This site on the anti-sigma F factor antagonist poses a mixed chemical problem: its largely helical surface puts nonpolar side chains and glycines alongside arginines, acids and other polar groups. An antibody Fv has to cover the nonpolar parts while giving any polar group it buries a replacement for water.

Target sequence: MPVNSRYENGVLVISLQGELDHHAVEKIRDDIEAQLAKTDYQGLVMSFRNIEFMDSSGLGLILGRFRSISQHGGQMALCEVGPSLKKLFEMSGLLKVLPLYEAEDLAVKAVKGA

Starting Fv: VH: EVQLQESGAELMKPGASVKISCKATGYKNTRPISEWIKQRPGHSLEWIGEIWINYGFAYYNEKVKGKVTFTADASSNTAYMQLSSLTSEDSAVYYCARPIKLTIYWGQGTTLTVSS VL: DIELTQSPATLSVTPGDSVSLSCRASQSVSSYLHWYQQKSHESPRLLIKYTSQLASGIPSRFSGSGSGTDFTLSINSVETEDFGVYFCQQDYDYPITFGGGTKLDIK

Predicted complex (target, then binder):
């Protein structure tokens, strides 16, 4: 449920954990927005290394942050998504709009302007 | 200057389908999104959904799932909304809108009338 | 869904009056609250984006304030051209939602 974050050279990295259901998504969204408000970022990376479950509310969370970032010209990427979540992302079409990387450092490089 | 041009007014019979277009000129965005909004006479605005034009990715309000299909032609900067199985409850003005940074551009609206 | 409740539903004023229109969200929308003016038979016109940022070409008599769940659109010295309906809108969470509107009538 807690959101871990770090900021590196214009990139905010958000590490999610637990389950992304309707209740958790609302709290996580507020936490992410609080972090975005504190930083002068050009990119957002979301890591799913510690996420075992996600429902449709989690898809809305991801797309909503991308919508916000895209409107001011920022970049966003996903990383470290397990096999079951990857299938969910593929079926929803989310990976058509958002790149997925196997490692966090690759995602960070991509959003910095690689 | 940005301009959004929607297709003209439509008079339709129940059960038919209609496709509304929205072409943008002068609009420059690396990730263009076309929003679609419904307004029944005397009512507020209702978000139908959006299409991420360069990706062909559509995201719908759950209330209209199965009724509405979004498509786009990125080369002409045109978004389309198709409404199926029309009923009188679909009679409304339909707007497209394009957000960018600190602004949002609106089409002129397409009036759809479905005869009862 | 995040509900936006606007009040009052109708407001009648004399030109030159200053007014405030309220929009209350059912849960926090952070600063993702926008204001539109809509005149009869016209498309909505953006007035304020992100709570308080005045849109290009909008007169400075319009201003926005608030945060979280409680937001205000202020019109200082109303002019006859300000007649119309005012909507708030949030895009903090899907689905995107609009308020029910406040009709501004000129006495």
């Amino acid at each position: 449920m807690p959101v871990n974050s770090r900021y590196e050279n214009g990139v905010l990295v958000i590490s999610l954990q637990g389950e992304l259901d309707h209740h958790a998504v609302e709290k996580i969204r507020d936490d992410i927005e609080a972090q975005l408000a504190k930083t002068d970022y050009q990119g957002l990376v979301m890591s799913f290394r510690n996420i075992e479950f996600m429902d449709s509310s989690g898809l809305g969370l991801i797309l909503g942050r991308f919508r916000s970032i895209s409107q001011h010209g920022g970049q966003m990427a996903l990383c470290e998504v397990g096999p079951s979540l990857k299938k969910l992302f593929e079926m929803s079409g989310l990976l058509k709009v958002l790149p997925l990387y196997e490692a966090e450092d690759l995602a960070v490089k991509a959003v910095k302007g690689a | 200057e940005v301009q959004l041009q929607e297709s003209g007014a439509e008079l339709m019979k129940p059960g038919a389908s209609v496709k509304i277009s929205c072409k943008a000129t002068g609009y420059k965005n690396t990730r263009p999104i076309s929003e679609w909004i419904k307004q029944r006479p005397g009512h507020s605005l209702e978000w139908i959904g959006e299409i991420w034009i360069n990706y062909g990715f559509a995201y719908y309000n759950e209330k209209v799932k199965g009724k509405v299909t979004f498509t786009a032609d990125a080369s002409s900067n045109t978004a389309y909304m198709q409404l199926s199985s029309l009923t009188s409850e679909d009679s409304a003005v339909y707007y497209c809108a394009r957000p960018i940074k600190l602004t949002i551009y609106w089409g002129q609206g397409t009036t759809l009338t479905v005869s009862s | 869904d995040i509900e936006l409740t606007q009040s009052p539903a109708t407001l009648s004023v004399t030109p030159g009056d200053s007014v405030s229109l309220s929009c209350r969200a059912s849960q926090s929308v952070s600063s993702y609250l926008h204001w539109y003016q809509q005149k009869s038979h016209e498309s909505p016109r953006l007035l304020i984006k992100y709570t308080s940022q005045l849109a290009s070409g909008i007169p400075s008599r319009f201003s926005g304030s608030g945060s979280g769940t409680d937001f205000t659109l202020s019109i200082n010295s109303v002019e006859t051209e300000d007649f119309g309906v005012y909507f708030c809108q949030q895009d903090y969470d899907y689905p995107i939602t609009f308020g029910g509107g406040t009709k501004l009538d000129i006495k």

All structures and binding outcomes here come from computational prediction, and none has been measured. H: and L: mark the binder's heavy and light chains, and unprefixed residues belong to the target. Numbering is sequential along each chain, not by an antibody scheme. Each trial is compared with the working design, the best one so far.

## Trial 1: H:Phe57

The binder is altered by H:p.Phe57Leu, and its predicted grip is greatly loosened. This CDR-H2 ring lies against Leu63, Gly93 and Val97. The leucine variant cannot be placed reliably on the target, which suggests that hydrophobicity without a broad, flat face is not enough.

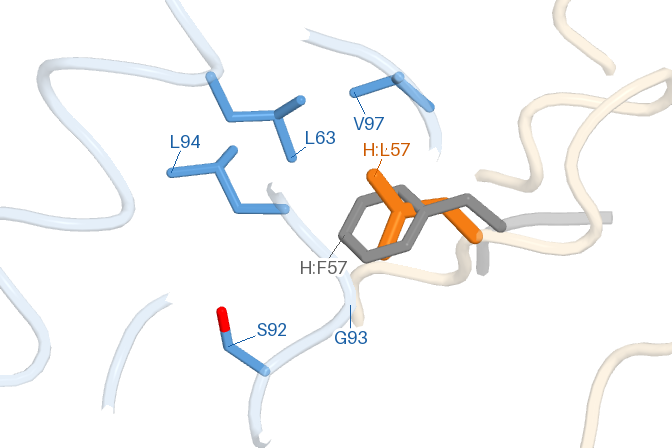
H:p.Phe57Leu near Leu63, Gly93 and Val97, with the old side chain gray, the new one orange and target residues blue. Throughout, dashed lines are the polar contacts of just the one model drawn; some don't hold up in repeat predictions, and the text doesn't count them.

## Trial 2: H:Tyr59

For predicted binding, H:p.Tyr59Leu is detrimental. Leucine still reaches Leu63 from CDR-H2, but H:Trp52 loses Leu63, and L:Tyr94 loses Gly60 and Gly64. The tyrosine may help position these other aromatic residues.

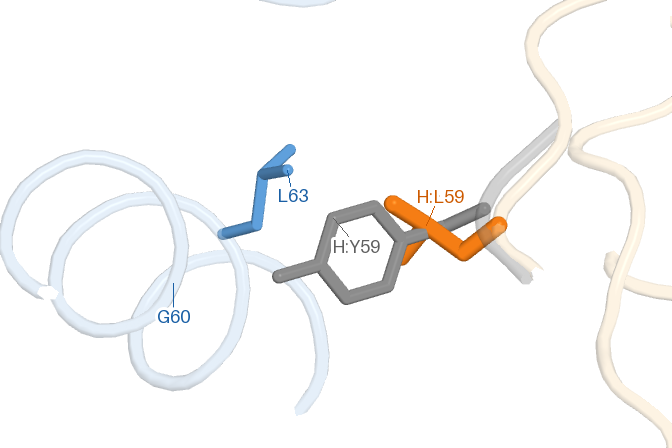
H:p.Tyr59Leu beside Gly60 and Leu63.

## Trial 3: H:Ile33 and L:Asp93

In silico, H:p.Ile33Val/L:p.Asp93Asn should lower affinity sharply. H:Ile33 in CDR-H1 only grazes Arg67, while L:Asp93 in CDR-L3 forms a salt bridge with Arg29. The mutations remove a methylene group and a charge, respectively, but no dependable complex emerges and their effects cannot be separated.

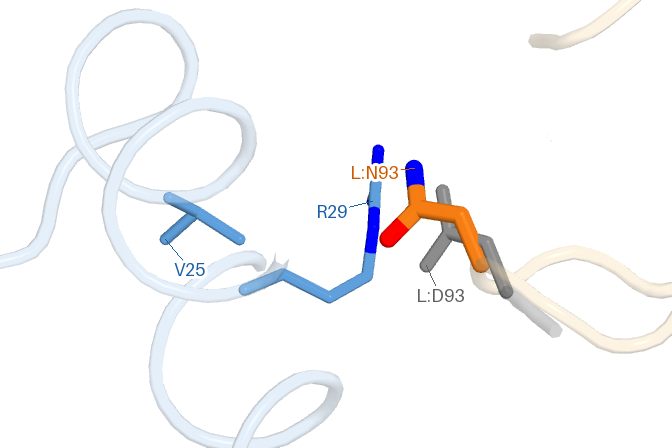
L:p.Asp93Asn with Val25 and Arg29.

## Trial 4: H:Trp52

With H:p.Trp52Arg, the modelled grip becomes far looser. The CDR-H2 indole rests on Leu63, Phe66 and Arg67, whereas the variant has no convincing binding mode. A positive charge probably suits neither the nonpolar patch nor the adjacent Arg67.

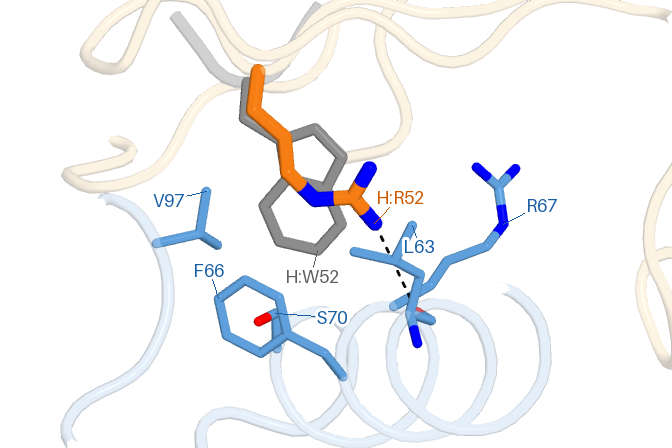
H:p.Trp52Arg among Leu63, Phe66 and Arg67.

## Trial 5: L:Tyr92

For binding, L:p.Tyr92Trp is predicted to be detrimental. Tryptophan keeps this CDR-L3 position's packing against Arg29 and Glu33 and its backbone hydrogen bond to Arg65, but the hydrogen bond to Asp30 becomes simple packing. Losing the hydroxyl may outweigh the gains elsewhere, where H:Trp52 reaches Val97 and L:Lys49 hydrogen-bonds to Gln71.

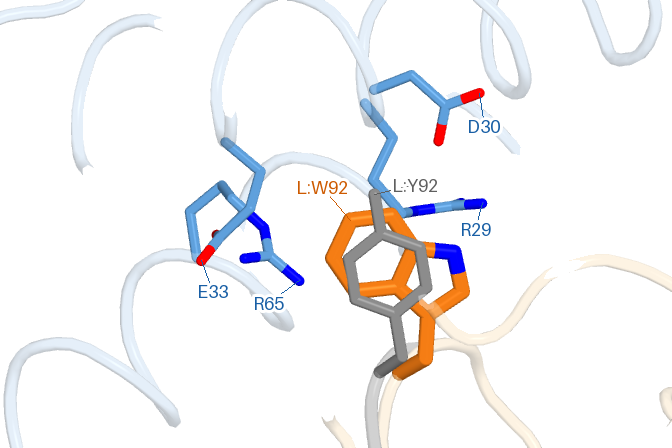
L:p.Tyr92Trp with Arg29, Asp30, Glu33 and Arg65.

## Trial 6: H:Tyr55

In silico, H:p.Tyr55Val should raise affinity. Tyrosine at this CDR-H2 position touches Val97, while valine leans on Lys96 instead. A compact, branched group may fit more comfortably here, perhaps against the hydrocarbon stretch of the lysine. The mutation joins the working design.

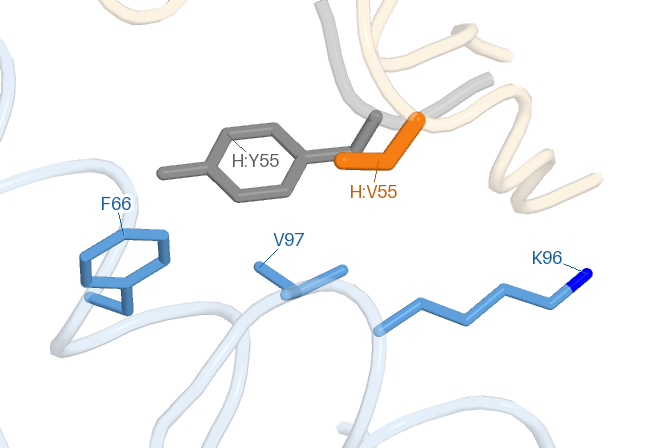
H:p.Tyr55Val near Phe66, Lys96 and Val97.

## Trial 7: H:Arg31

The binder is altered by H:p.Arg31His, which greatly loosens its computed grip. From CDR-H1, arginine hydrogen-bonds to Ser70, Gln75 and the Gly74 backbone. Histidine retains only the packing against Phe66, and L:Tyr94 also loses Arg67. The imidazole is probably too short, and has too few donors, to replace the guanidinium.

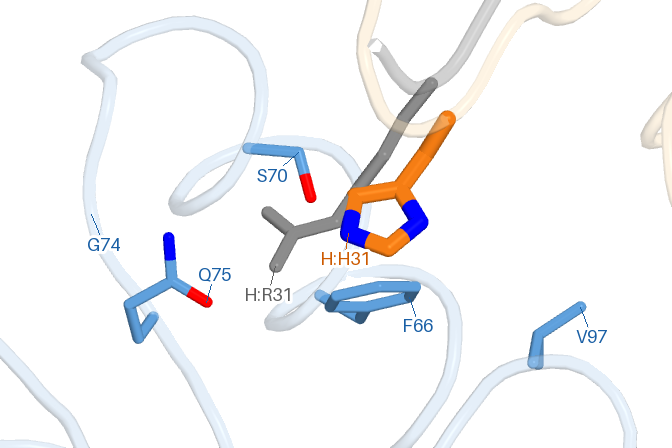
H:p.Arg31His with Phe66, Ser70, Gly74 and Gln75.

## Trial 8: H:Trp52

For modelled binding, H:p.Trp52Phe is strongly detrimental. In this working design tryptophan spans Leu63, Arg67 and Val97, whereas phenylalanine covers Leu63 and Phe66. Elsewhere, H:Arg31 trades its Ser70 hydrogen bond for packing and L:Tyr94 loses Arg67, although H:Pro99 gains contact with Gln71. The position seems to need the indole's breadth as well as aromaticity.

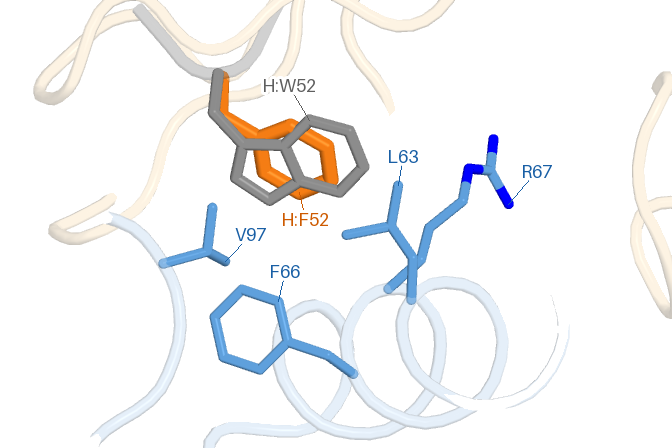
H:p.Trp52Phe among Leu63, Phe66, Arg67 and Val97.

## Trial 9: L:Tyr50

By prediction, L:p.Tyr50Leu should lower affinity steeply. This CDR-L2 tyrosine sits against His72, and with leucine the complex becomes uncertain. Contact between the rings may matter, but there is no trustworthy variant structure to confirm it.

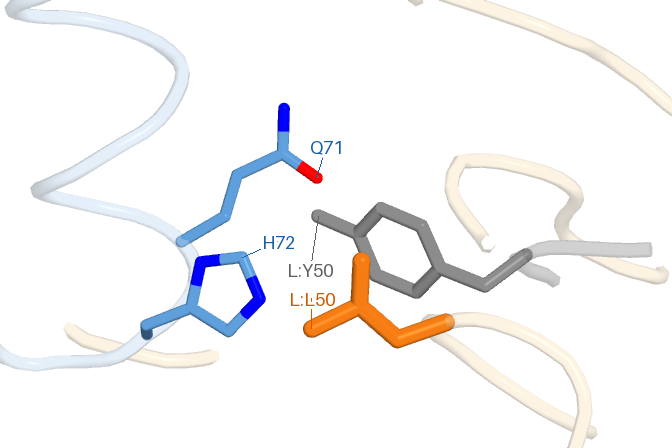
L:p.Tyr50Leu beside Gln71 and His72.

## Trial 10: H:Phe57

After H:p.Phe57Tyr, the predicted grip stays about as it was. Tyrosine covers Leu63, Gly93 and Val97 just as phenylalanine does. Together with the leucine result, this suggests that the ring does the work and the hydroxyl is merely tolerated. The working design keeps phenylalanine.

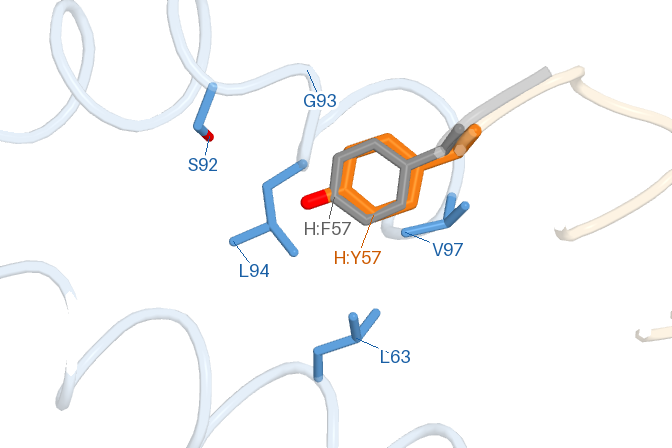
H:p.Phe57Tyr near Leu63, Gly93 and Val97.

## Trial 11: L:Tyr94

For computed binding, L:p.Tyr94Leu is highly detrimental. The CDR-L3 tyrosine lies across Gly60, Leu63, Gly64 and Arg67, and the variant finds no reliable placement. Glycines leave a helix's backbone exposed, which a flat ring probably covers better than a branched side chain.

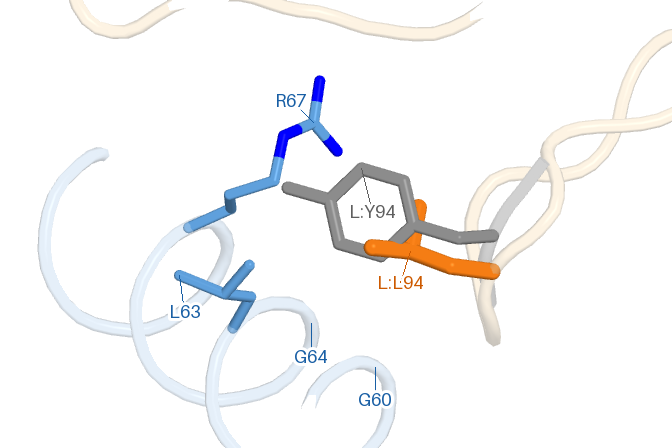
L:p.Tyr94Leu with Gly60, Leu63, Gly64 and Arg67.

## Trial 12: H:Asn29 and H:Pro99

In silico, H:p.Asn29Tyr/H:p.Pro99Val should raise affinity. In CDR-H1, asparagine has no consistent target contact, while tyrosine brushes Ser70 and Gln71. In CDR-H3, proline only skims Arg67 and Gln71, while valine settles against Gln71. H:Leu102 also gains packing on Gln71 and His72.

Closer coverage of this end of the helix is a plausible explanation, though neither mutation can be credited alone. Both enter the working design.

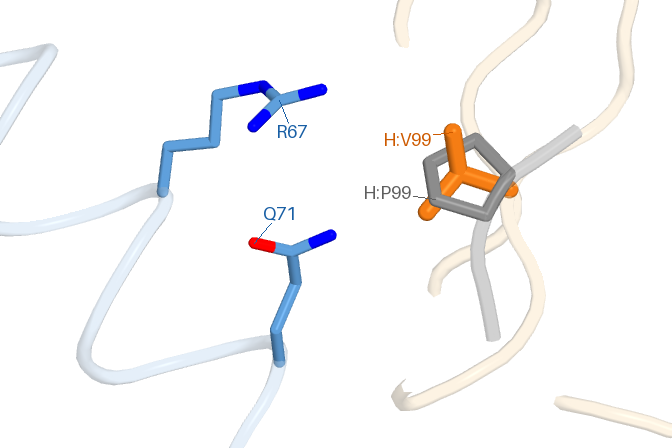
H:p.Pro99Val beside Arg67 and Gln71.

## Trial 13: H:Arg31

The updated binder is altered by H:p.Arg31His, and its predicted grip is loosened. Histidine touches Phe66 and Ser70 but gives up the hydrogen bonds to Ser70, Gly74 and Gln75. The penalty is milder than in trial 7, possibly because the added packing around Gln71 cushions it.

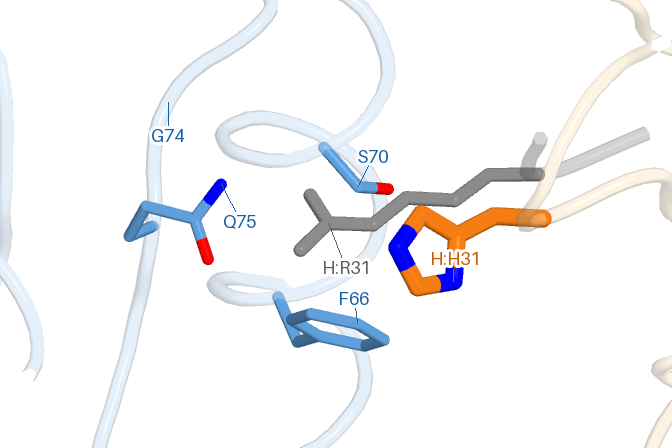
H:p.Arg31His near Phe66, Ser70, Gly74 and Gln75.

## Trial 14: H:Trp52

For predicted binding in this background, H:p.Trp52Phe is detrimental. The smaller ring holds Leu63 and Phe66 but lets go of Arg67 and Val97. The cost is lower than in trial 8, so the rest of the interface appears to affect how much a lost contact matters.

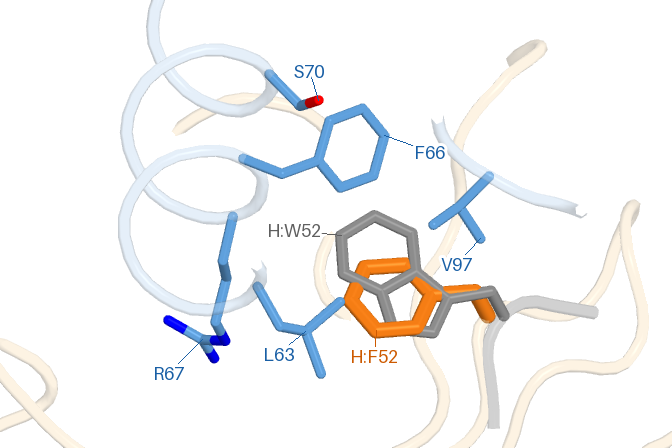
H:p.Trp52Phe with Leu63, Phe66, Arg67 and Val97.

## Trial 15: H:Arg31 and H:Trp52

In silico, H:p.Arg31His/H:p.Trp52Phe should lower affinity greatly. The arginine's hydrogen bonds disappear along with the tryptophan's reach to Arg67 and Val97, and L:Tyr94 additionally loses Gly64. Each mutation is unfavorable alone, and their costs seem to accumulate.

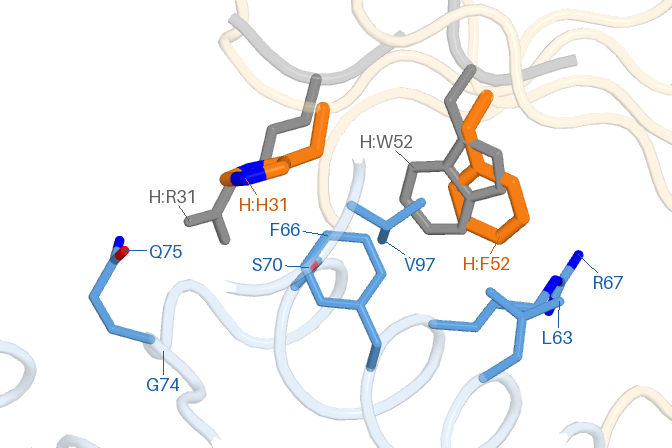
H:p.Arg31His/H:p.Trp52Phe with Leu63, Phe66, Arg67, Ser70, Gln75 and Val97.

## Trial 16: L:Tyr92

With L:p.Tyr92Lys, the computed grip is much looser. Tyrosine lies against Arg29 and Glu33 and hydrogen-bonds to Asp30 and, through its backbone, Arg65. Lysine yields no credible complex. It could in principle pair with the acids, but losing the ring and bringing a positive charge near the arginines probably count for more.

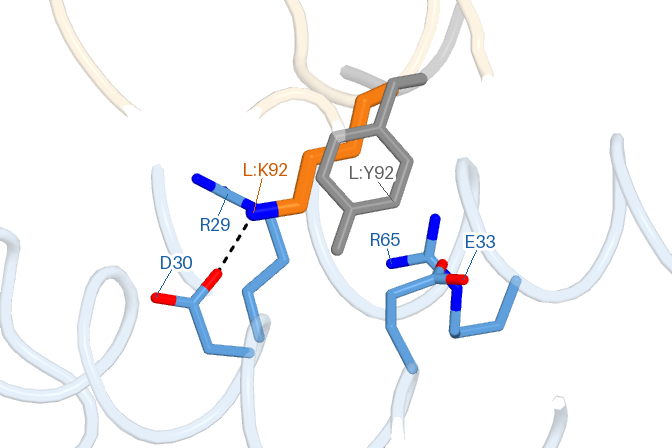
L:p.Tyr92Lys among Arg29, Asp30, Glu33 and Arg65.

## Trial 17: L:Asp93

For predicted binding, L:p.Asp93Val is beneficial. Valine keeps the packing against Arg29 without the salt bridge. L:Gln27 also loses its hydrogen bond to Arg29, while H:Phe57 gains contact with Lys96. These contacts do not fully explain the gain, though the ion pair may barely repay the cost of shedding water. The mutation is kept.

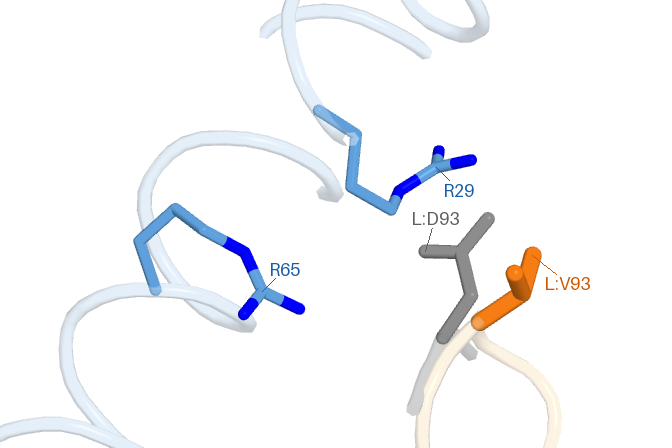
L:p.Asp93Val beside Arg29 and Arg65.

## The resulting design

The best design carries H:p.Asn29Tyr/H:p.Tyr55Val/H:p.Pro99Val/L:p.Asp93Val and is predicted to bind far better than the starting Fv.

Final sequence: VH: EVQLQESGAELMKPGASVKISCKATGYKYTRPISEWIKQRPGHSLEWIGEIWINVGFAYYNEKVKGKVTFTADASSNTAYMQLSSLTSEDSAVYYCARVIKLTIYWGQGTTLTVSS VL: DIELTQSPATLSVTPGDSVSLSCRASQSVSSYLHWYQQKSHESPRLLIKYTSQLASGIPSRFSGSGSGTDFTLSINSVETEDFGVYFCQQDYVYPITFGGGTKLDIK

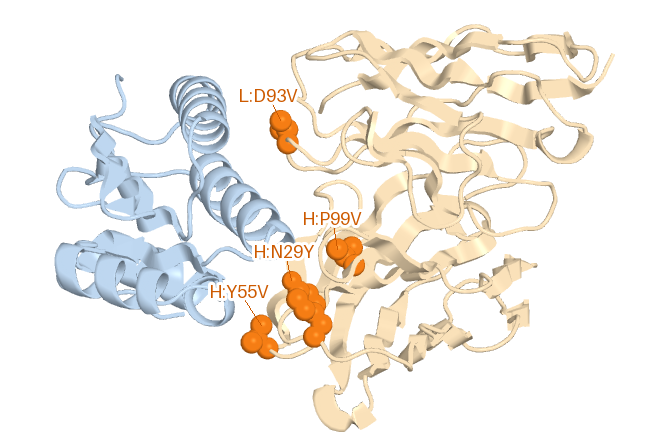
The whole final complex, with the target pale blue, the binder pale orange and side chains that differ from the start as orange spheres.

## What this target wants

The predictions favor an aromatic cluster around Leu63: tryptophan at H:52, phenylalanine or tyrosine at H:57, and tyrosine at H:59 and L:94. They also favor arginine at H:31 for hydrogen bonds to Ser70, Gly74 and Gln75, tyrosine at L:92 for Asp30, and tyrosine at L:50 against His72. H:Glu35, H:Glu50 and L:Asp91 form salt bridges with Arg67 in both the starting and final models, although no trial tests them.

Compact nonpolar side chains are favored at H:55 and L:93, where valine meets Lys96 and Arg29, respectively, so a charged target residue need not have a charged partner. H:Tyr29 and H:Val99 are favored as a pair near Ser70 and Gln71.

The predictions argue against replacing the contact rings with leucine, shrinking H:Trp52, shortening H:Arg31, enlarging L:Tyr92 to tryptophan, or placing a positive charge at H:52 or L:92.